Biochemist: The target is a DUF2285 domain-containing protein from Pseudomonadota: MQVPVELDPDVADEAPSGPTITAYDEQHYVTYMRLLDASRDEADWTEAARIILHRDPATEEARTRHCWESHLARAQWLSKGGYRWILEQAIRKGL

The starting binder is a nanobody, numbered sequentially along its chain: QVQLVESGGGLVQAGGSLRLSCAASGRTSSVSAYGWFRQAPGKEREIVGAIFLRQGILYYADSVRGRVTISRDYAQNTVYLQMNSLKPEDTAVYYCAAILLVPIAGTDPLDVEAYWGQGTQVTVSS

Predicted starting complex, target first:
């Protein structure tokens, strides 16, 4: 039985920044995909923060901007090579 | 501990197709991904593709994109690599790996562990 991926999980103030995939990343795969879509479409970050991250930049601008920037950066890292990095590590550990 | 057995390799003409199988056994419930890799003589092992199980993400290396498909038989714990339009440069030993994302002691980040099969030879003649 496949457990559905939660489409809209709670979002932390700051996304992971380390070089390895975390449990948080696996839980927030849909969040990251939505952020990448918004960024590709050149959406206003304040609107994306409200819709995707459930944060209101009007009342907590600095906190919301940090949440947005960290999660977008994490999504970009994953998209550009995070999954490939996992596979590369598997090769190194097998040698 | 996960054990993997690859099968389905052999000799095939250029332009042909092969389906490789990777039967997994042991403690498979914690596996995060199954990957297919290959190593040609005198070359380093390289990524062919993988399926990341929780996310349902399929990854394919650029060199094989459009020519291979990874699928899974959940009931038999078997992962497949369907290869089409084979070329002589696809000649290699093909390996399956079970990939686990495990906690690093004293931290929250996950580390990568891998269990490997012994490989199956694919030879593509011109």
């Amino acid at each position: 039985m496949q457990v559905p991926v939660e489409l809209d999980p709670d979002v932390a103030d700051e996304a992971p920044s380390g070089p390895t995939i975390t449990a948080y990343d696996e839980q927030h795969y849909v969040t990251y995909m939505r952020l990448l879509d918004a960024s590709r479409d050149e959406a206003d970050w304040t609107e994306a923060a409200r819709i995707i991250l459930h944060r209101d930049p009007a009342t907590e601008e600095a906190r919301t901007r940090h949440c947005w920037e960290s999660h977008l950066a994490r999504a970009q890292w994953l998209s550009k090579g995070g999954y490939r990095w996992i596979l590369e590590q598997a090769i190194r550990k097998g040698l | 501990q996960v054990q993997l057995v690859e099968s389905g390799g052999g000799l095939v003409q250029a332009g042909g197709s092969l389906r490789l199988s990777c039967a997994a056994s042991g403690r498979t419930s914690s596996v995060s991904a199954y990957g297919w890799f290959r190593q040609a003589p005198g070359k380093e092992r390289e990524i062919v593709g993988a399926i990341f199980l929780r996310q349902g993400i399929l990854y394919y290396a650029d060199s094989v994109r459009g020519r291979v498909t990874i699928s899974r038989d959940y009931a038999q714990n078997t992962v497949y690599l369907q290869m089409n339009s084979l070329k002589p440069e696809d000649t290699a030993v093909y390996y399956c790996a079970a990939i686990l994302l495990v906690p690093i002691a004293g931290t929250d980040p996950l580390d990568v562990e891998a269990y490997w099969g012994q490989g199956t030879q694919v030879t593509v003649s011109s």

How does it sit?

Structural biologist: Every structure and binding effect here is predicted, not measured. The binder's framework residues Phe37, Ile47 and Trp116, with CDR2 and CDR3, cover a target helix bearing Tyr83, Ile86, Leu87, Ala90 and Ile91. CDR3 also reaches target residues Ile21 to Ala23. Binder Arg54 forms a salt bridge with target Glu26, and binder Asp111 with target Lys93.

Biochemist: Call the best design so far the parent. Would glycine in place of Ser30 be expected to raise or lower binding?

Structural biologist: Neither, by prediction, so the parent stays. This CDR1 serine has no stable contact to lose, and glycine only grazes target Gln2.

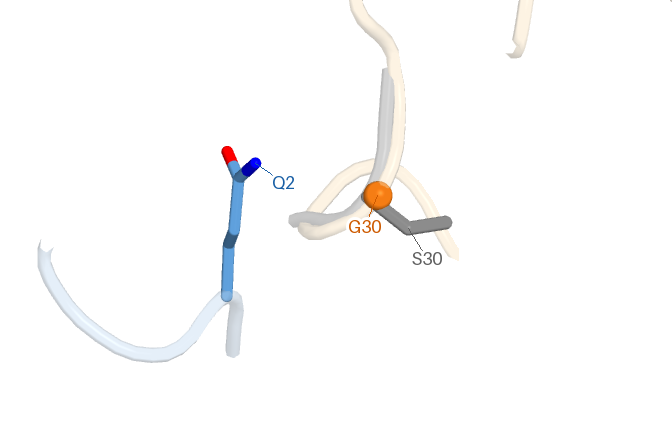
Glycine in place of Ser30 near target Gln2, with the old binder laid onto the new pose; close-ups show old side chains gray, new ones orange and target residues blue. The close-ups each come from a single predicted structure, whose polar contacts are dashed; only those that persist from model to model count as bonds in the text.

Biochemist: Evaluate isoleucine in place of Pro109.

Structural biologist: Predicted affinity increases, and this mutant becomes the parent. The CDR3 proline brushes target Thr20 and Thr22; isoleucine adds only a light touch on Ile21. Elsewhere, binder Arg54 gains contact with target Tyr29, while binder Gln55 and Asp108 gain hydrogen bonds to target Glu26 and Thr22, respectively. Removing proline's backbone constraint may let the loop settle.

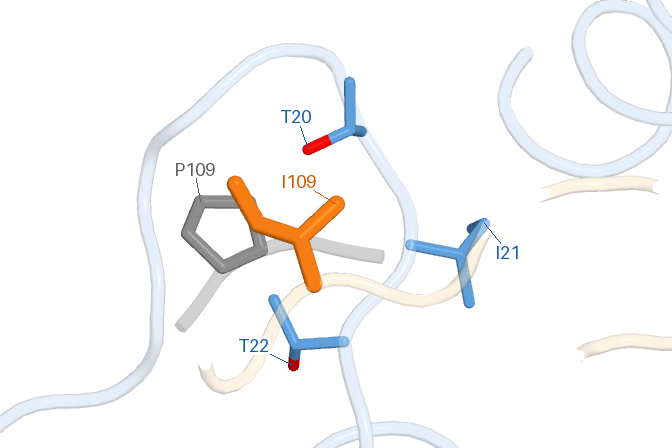
Isoleucine in place of Pro109, beside target Thr20, Ile21 and Thr22.

Biochemist: Does proline in place of Ser30, with methionine in place of Tyr59, compromise recognition?

Structural biologist: No, predicted recognition is about the same, and neither swap is kept. Proline merely skims target Gln2. In CDR2, methionine lies against target Arg84 and Leu87 as tyrosine does, suggesting that a ring is dispensable. Binder Asp108 loses its bond to target Thr22 without evident cost.

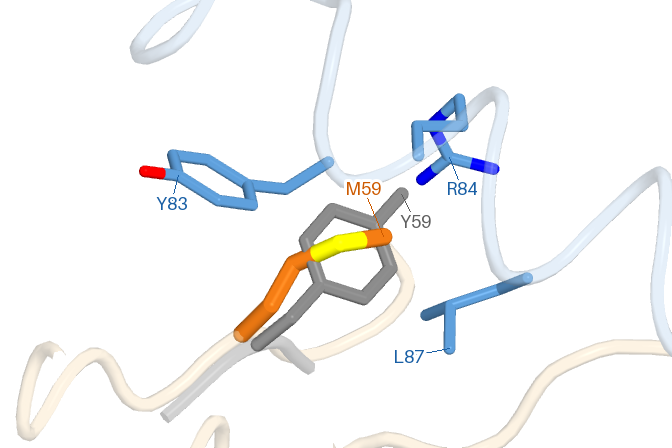
Methionine in place of Tyr59, with target Tyr83, Arg84 and Leu87.

Biochemist: Is leucine in place of Arg54, with glutamine in place of Tyr59, a gain or a loss?

Structural biologist: Seemingly a loss, as modelled. Leucine gives up the target's Glu26 and Tyr29 for Val5, while glutamine leaves its Arg84 and Leu87 for Tyr83. Binder Gln55 and Asp108 lose their side-chain hydrogen bonds too. Either swap could be responsible.

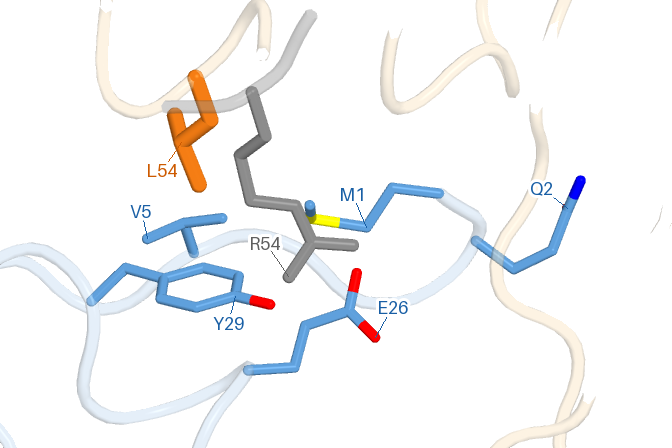
Leucine in place of Arg54, with target Val5, Glu26 and Tyr29.

Biochemist: Would methionine in place of Gln55 be expected to raise or lower binding?

Structural biologist: Lower it, the prediction says. This CDR2 glutamine hydrogen-bonds to target Glu26 and rests on Tyr29. Methionine keeps Tyr29 and reaches Tyr83 but cannot donate that bond, and binder Leu101 and Asp108 also lose contacts. A polar tip probably suits this spot.

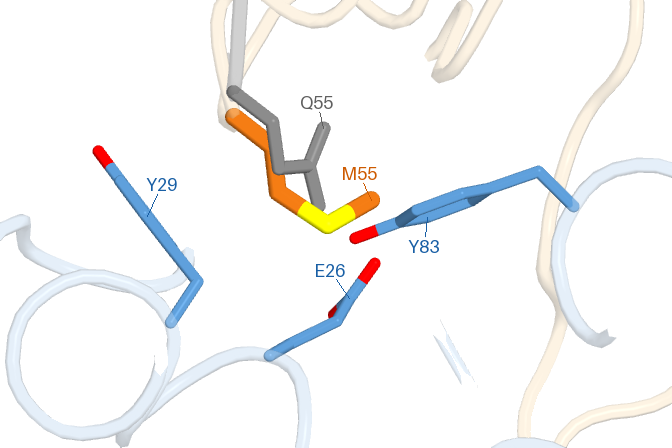
Methionine in place of Gln55, among target Glu26, Tyr29 and Tyr83.

Biochemist: Evaluate leucine in place of Phe52, with serine in place of Leu101.

Structural biologist: Predicted affinity falls sharply, and no reliable complex emerges. In the parent, CDR2's Phe52 covers target Tyr83, Ile86 and Leu87, while CDR3's Leu101 meets target Glu26 and Ile86. Shrinking both may leave Ile86 poorly buried, though their effects cannot be separated.

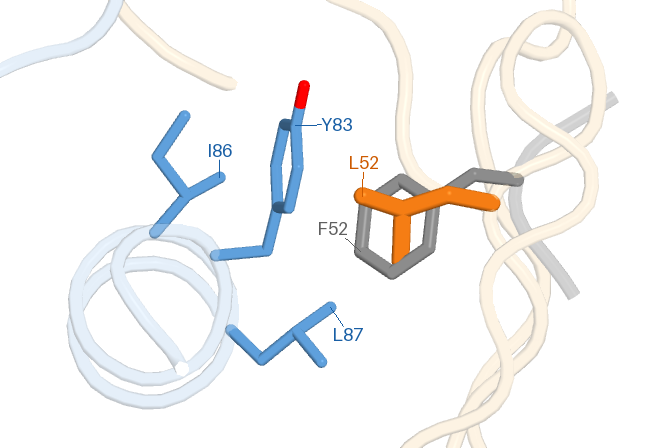
Leucine in place of Phe52, with target Tyr83, Ile86 and Leu87.

Biochemist: Does tryptophan in place of Arg54, with glutamine in place of Leu101, compromise recognition?

Structural biologist: Yes, severely in the prediction, which leaves the docking uncertain. Tryptophan cannot make arginine's salt bridge to target Glu26, and glutamine puts a polar amide where leucine meets target Ile86. Either change might be costly.

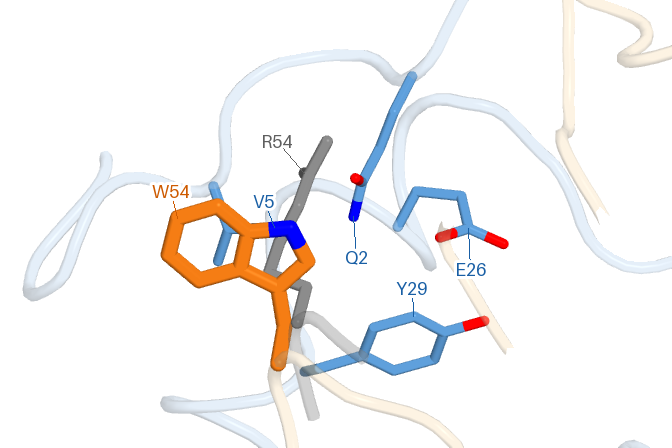
Tryptophan in place of Arg54, near target Glu26 and Tyr29.

Biochemist: Is phenylalanine in place of Leu110 a gain or a loss?

Structural biologist: A predicted loss. This CDR3 leucine nestles against target Ile21, Thr22, Ala23 and Glu26, with a backbone hydrogen bond to Ile21. Phenylalanine keeps only Thr22 and Ala23, and binder Leu101 and Asp108 lose contacts too. The ring seems too bulky for the loop to seat properly.

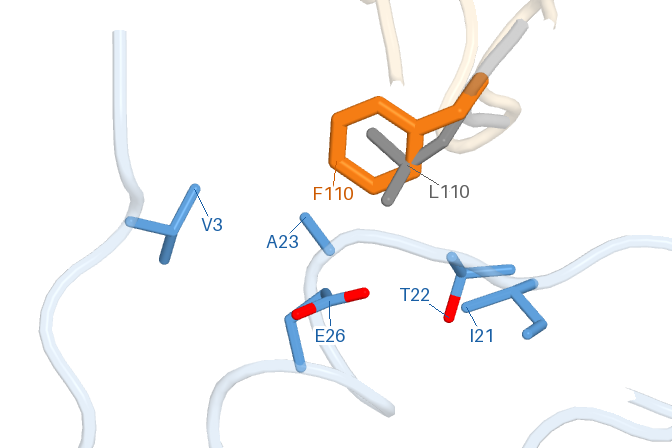
Phenylalanine in place of Leu110, with target Ile21, Thr22, Ala23 and Glu26.

Biochemist: Would tyrosine in place of Arg54, with phenylalanine in place of Leu110, be predicted to raise or lower binding?

Structural biologist: Lower it greatly, as modelled; the binder finds no dependable placement. Phenylalanine alone does less harm, so tyrosine presumably adds to it, perhaps because a stiff ring fits poorly where flexible arginine meets target Glu26 and Tyr29.

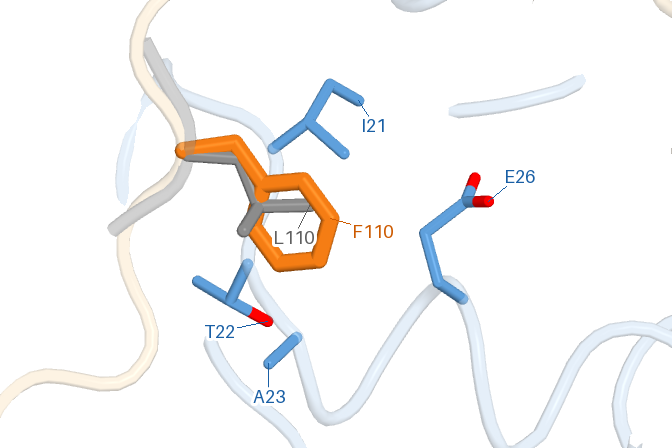
Phenylalanine in place of Leu110 near target Ile21 to Ala23 and Glu26, with the mutant laid onto the parent's pose.

Biochemist: Evaluate serine in place of Asp108, with glutamate in place of Ala114.

Structural biologist: Computed affinity drops steeply, with no trustworthy structure. Both sit in CDR3: Asp108 hydrogen-bonds to target Thr22 and the backbone of Ala23, while Ala114 touches target Ala90. Serine may be too short, or glutamate too large and charged for that nonpolar contact.

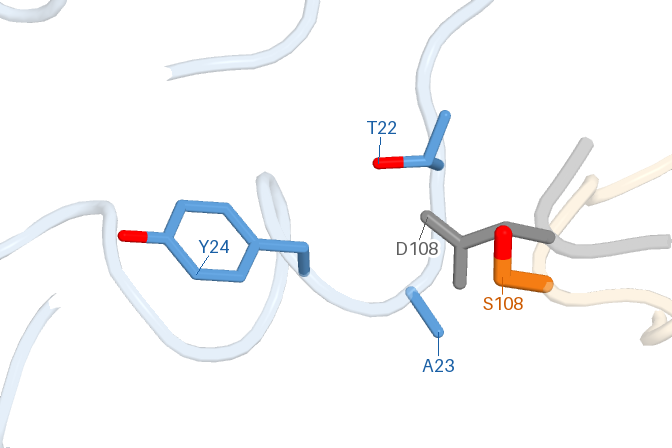
Serine in place of Asp108, beside target Thr22, Ala23 and Tyr24.

Biochemist: Does glycine in place of Ser30 compromise recognition in the Ile109 parent?

Structural biologist: No, predicted recognition is essentially unaffected, and the parent stands. Neither residue holds a lasting contact. Binder Arg54 picks up a hydrogen bond to the backbone of target Val3, with no apparent benefit.

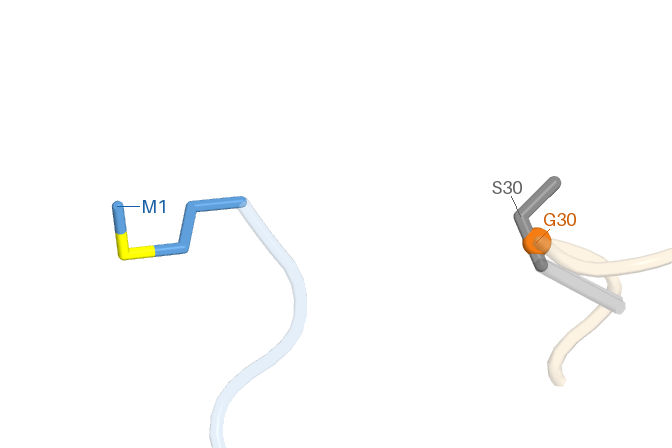
Glycine in place of Ser30, near target Met1.

Biochemist: Is leucine in place of Ser30, with lysine in place of Leu101, a gain or a loss?

Structural biologist: A large predicted loss, with the binding mode unresolved. Position 30 tolerates glycine and proline, so I suspect lysine, which brings charge to leucine's contact with target Ile86. Every mutant replacing Leu101 with something polar fares badly, but each carries another swap.

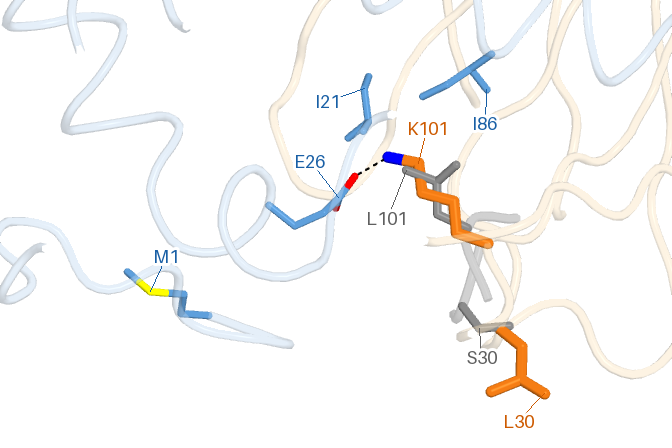
Lysine in place of Leu101 and leucine in place of Ser30, with target Met1, Ile21, Glu26 and Ile86.

Biochemist: Would leucine in place of Ala50 be expected to raise or lower binding?

Structural biologist: Lower it drastically, by prediction, leaving no convincing complex. This CDR2 alanine sits against target Leu87, which binder Phe37, Ile47, Phe52 and Tyr59 also surround. There is probably no room for a larger side chain.

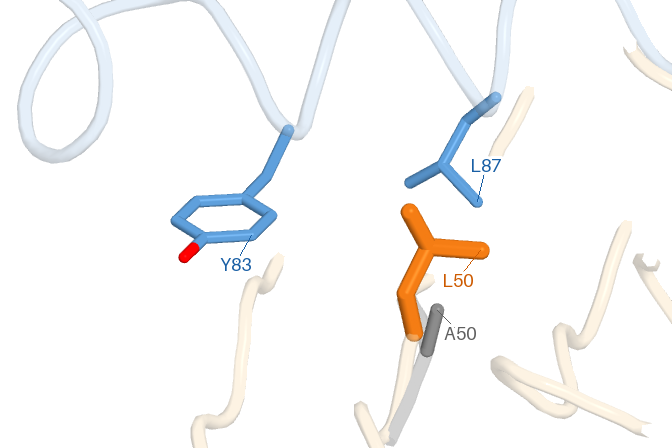
Leucine in place of Ala50 near target Tyr83 and Leu87, with the mutant laid onto the parent's pose.

Biochemist: Evaluate glutamate in place of Ile57.

Structural biologist: Modelled affinity decreases greatly. Both residues reach target Tyr83 from CDR2, but glutamate likely pays to shed water beside an aromatic ring that suits isoleucine. Binder Gln55 and Leu101 also let go of target Glu26, and binder Asp108 loses its bond to target Thr22.

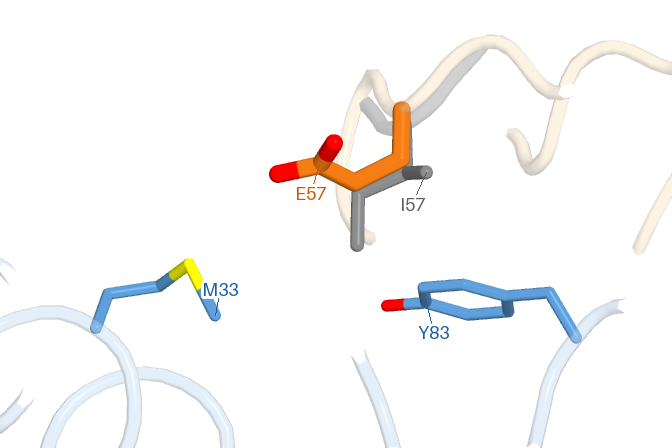
Glutamate in place of Ile57, with target Met33 and Tyr83.

Biochemist: Does lysine in place of Arg54 compromise recognition?

Structural biologist: No, predicted recognition hardly changes, so arginine stays. Lysine still rests on target Tyr29, and its backbone hydrogen-bonds to that residue. The salt bridge to target Glu26 disappears, as do contacts to Glu26 from binder Gln55 and Leu101, so the bridge itself looks dispensable.

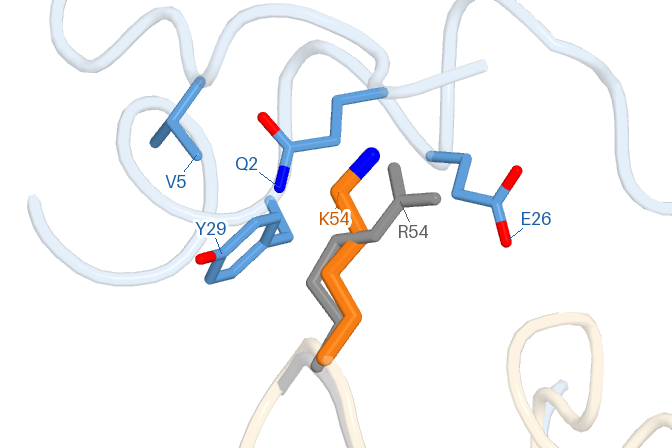
Lysine in place of Arg54, near target Glu26 and Tyr29.

Biochemist: Is phenylalanine in place of Leu110, with serine in place of Ala114, a gain or a loss?

Structural biologist: Seemingly a loss in the prediction, as with phenylalanine alone. The ring again forfeits target Ile21 and Glu26. Serine keeps alanine's contact with target Ala90 and adds a hydrogen bond to its backbone, but that does not rescue the mutant.

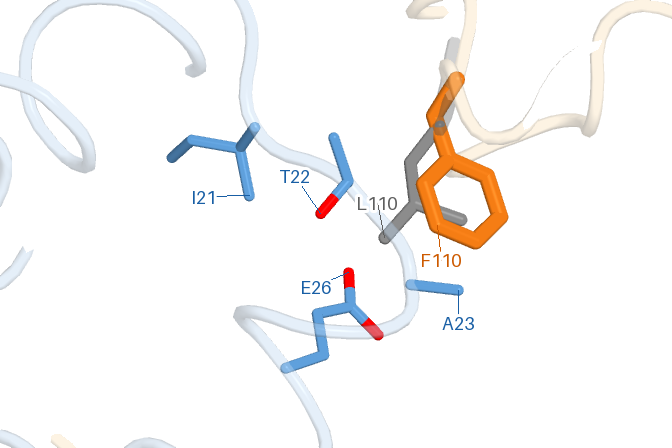
Phenylalanine in place of Leu110, beside target Ile21, Thr22, Ala23 and Glu26.

Biochemist: Would glutamate in place of Arg54 be predicted to raise or lower binding?

Structural biologist: It is expected to lower it. Glutamate engages target Tyr29 as lysine does, and likewise lacks the salt bridge, so the difference may be repulsion from target Glu26. Binder Gln55 and Asp108 also lose their side-chain hydrogen bonds.

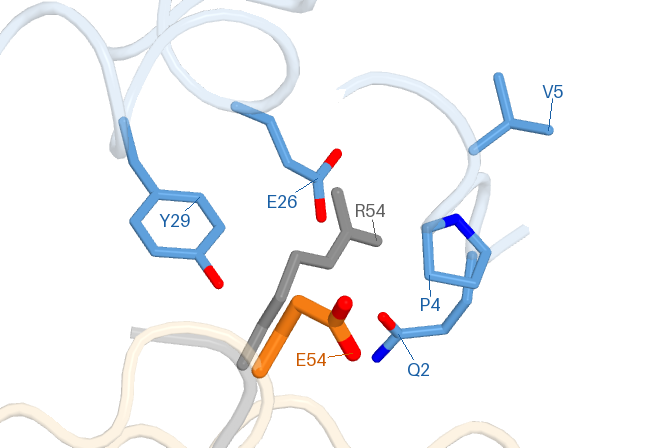
Glutamate in place of Arg54, near target Glu26 and Tyr29.

Biochemist: Evaluate arginine in place of Tyr59, with tyrosine in place of Asp108.

Structural biologist: Predicted affinity plunges, and no pose is credible. Arginine could be repelled by target Arg84, which Tyr59 lies against, while tyrosine could crowd target Thr22 and Ala23, where Asp108 hydrogen-bonds. The blame cannot be divided.

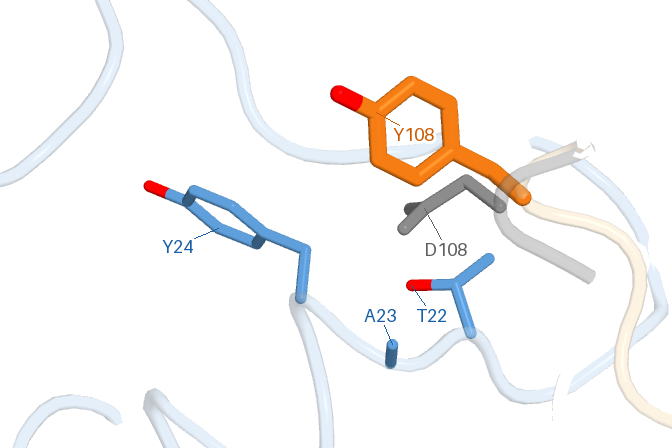
Tyrosine in place of Asp108, with target Thr22, Ala23 and Tyr24.

Biochemist: Does valine in place of Phe52, with aspartate in place of Ile109, compromise recognition?

Structural biologist: No, predicted recognition improves greatly, making this mutant the parent. Valine keeps target Tyr83 but releases Ile86 and Leu87, and aspartate gives up isoleucine's faint contacts. Binder Ile47 gains target Ile91, binder Ile57 gains target Ser79, and binder Gln55 hydrogen-bonds to target Tyr83, although binder Asp108 and Leu110 lose some contacts. Valine may let CDR2 sit closer, and aspartate may suit an exposed position, but the contacts do not fully explain the gain, and neither swap can claim it alone.

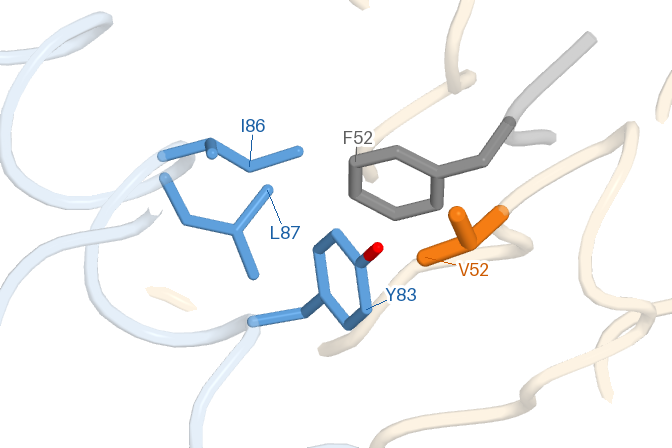
Valine in place of Phe52, with target Tyr83, Ile86 and Leu87.

Biochemist: Which design is best overall?

Structural biologist: That one, with valine in place of Phe52 and aspartate in place of the original Pro109. It has a confidently modelled interface and is predicted to bind far better than the start: QVQLVESGGGLVQAGGSLRLSCAASGRTSSVSAYGWFRQAPGKEREIVGAIVLRQGILYYADSVRGRVTISRDYAQNTVYLQMNSLKPEDTAVYYCAAILLVPIAGTDDLDVEAYWGQGTQVTVSS

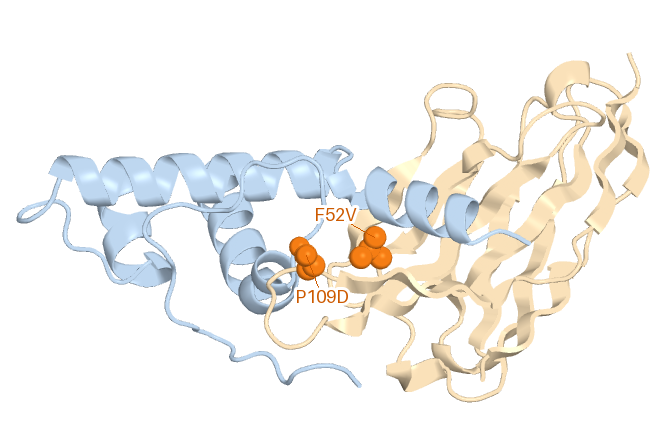
The final complex, with the target pale blue, the binder pale orange and side chains that differ from the start as orange spheres.

Biochemist: What does this target want from a binder?

Structural biologist: The predictions favor nonpolar cover over the target helix from Tyr83 to Ile91. That comes from the binder's Phe37, Ile47, Ile99 and Trp116, a small Ala50, a hydrophobic Ile57 and probably Leu101, with tyrosine or methionine at 59. Valine at 52 with aspartate at 109 is the best pairing seen.

Around that patch, they favor arginine or lysine at binder position 54 and a polar Gln55, near target Glu26 and Tyr29. Binder Asp108 and Leu110 hold the target's Ile21 to Tyr24 stretch, and binder Asp111 pairs with target Lys93, though it is never varied. Binder position 30 seems to matter little.

They disfavor bulk at binder positions 50 and 110, negative charge at 54 and 57, and methionine at 55. Judging only from paired swaps, they also caution against rings at 54, polar residues at 101 and replacing Asp108.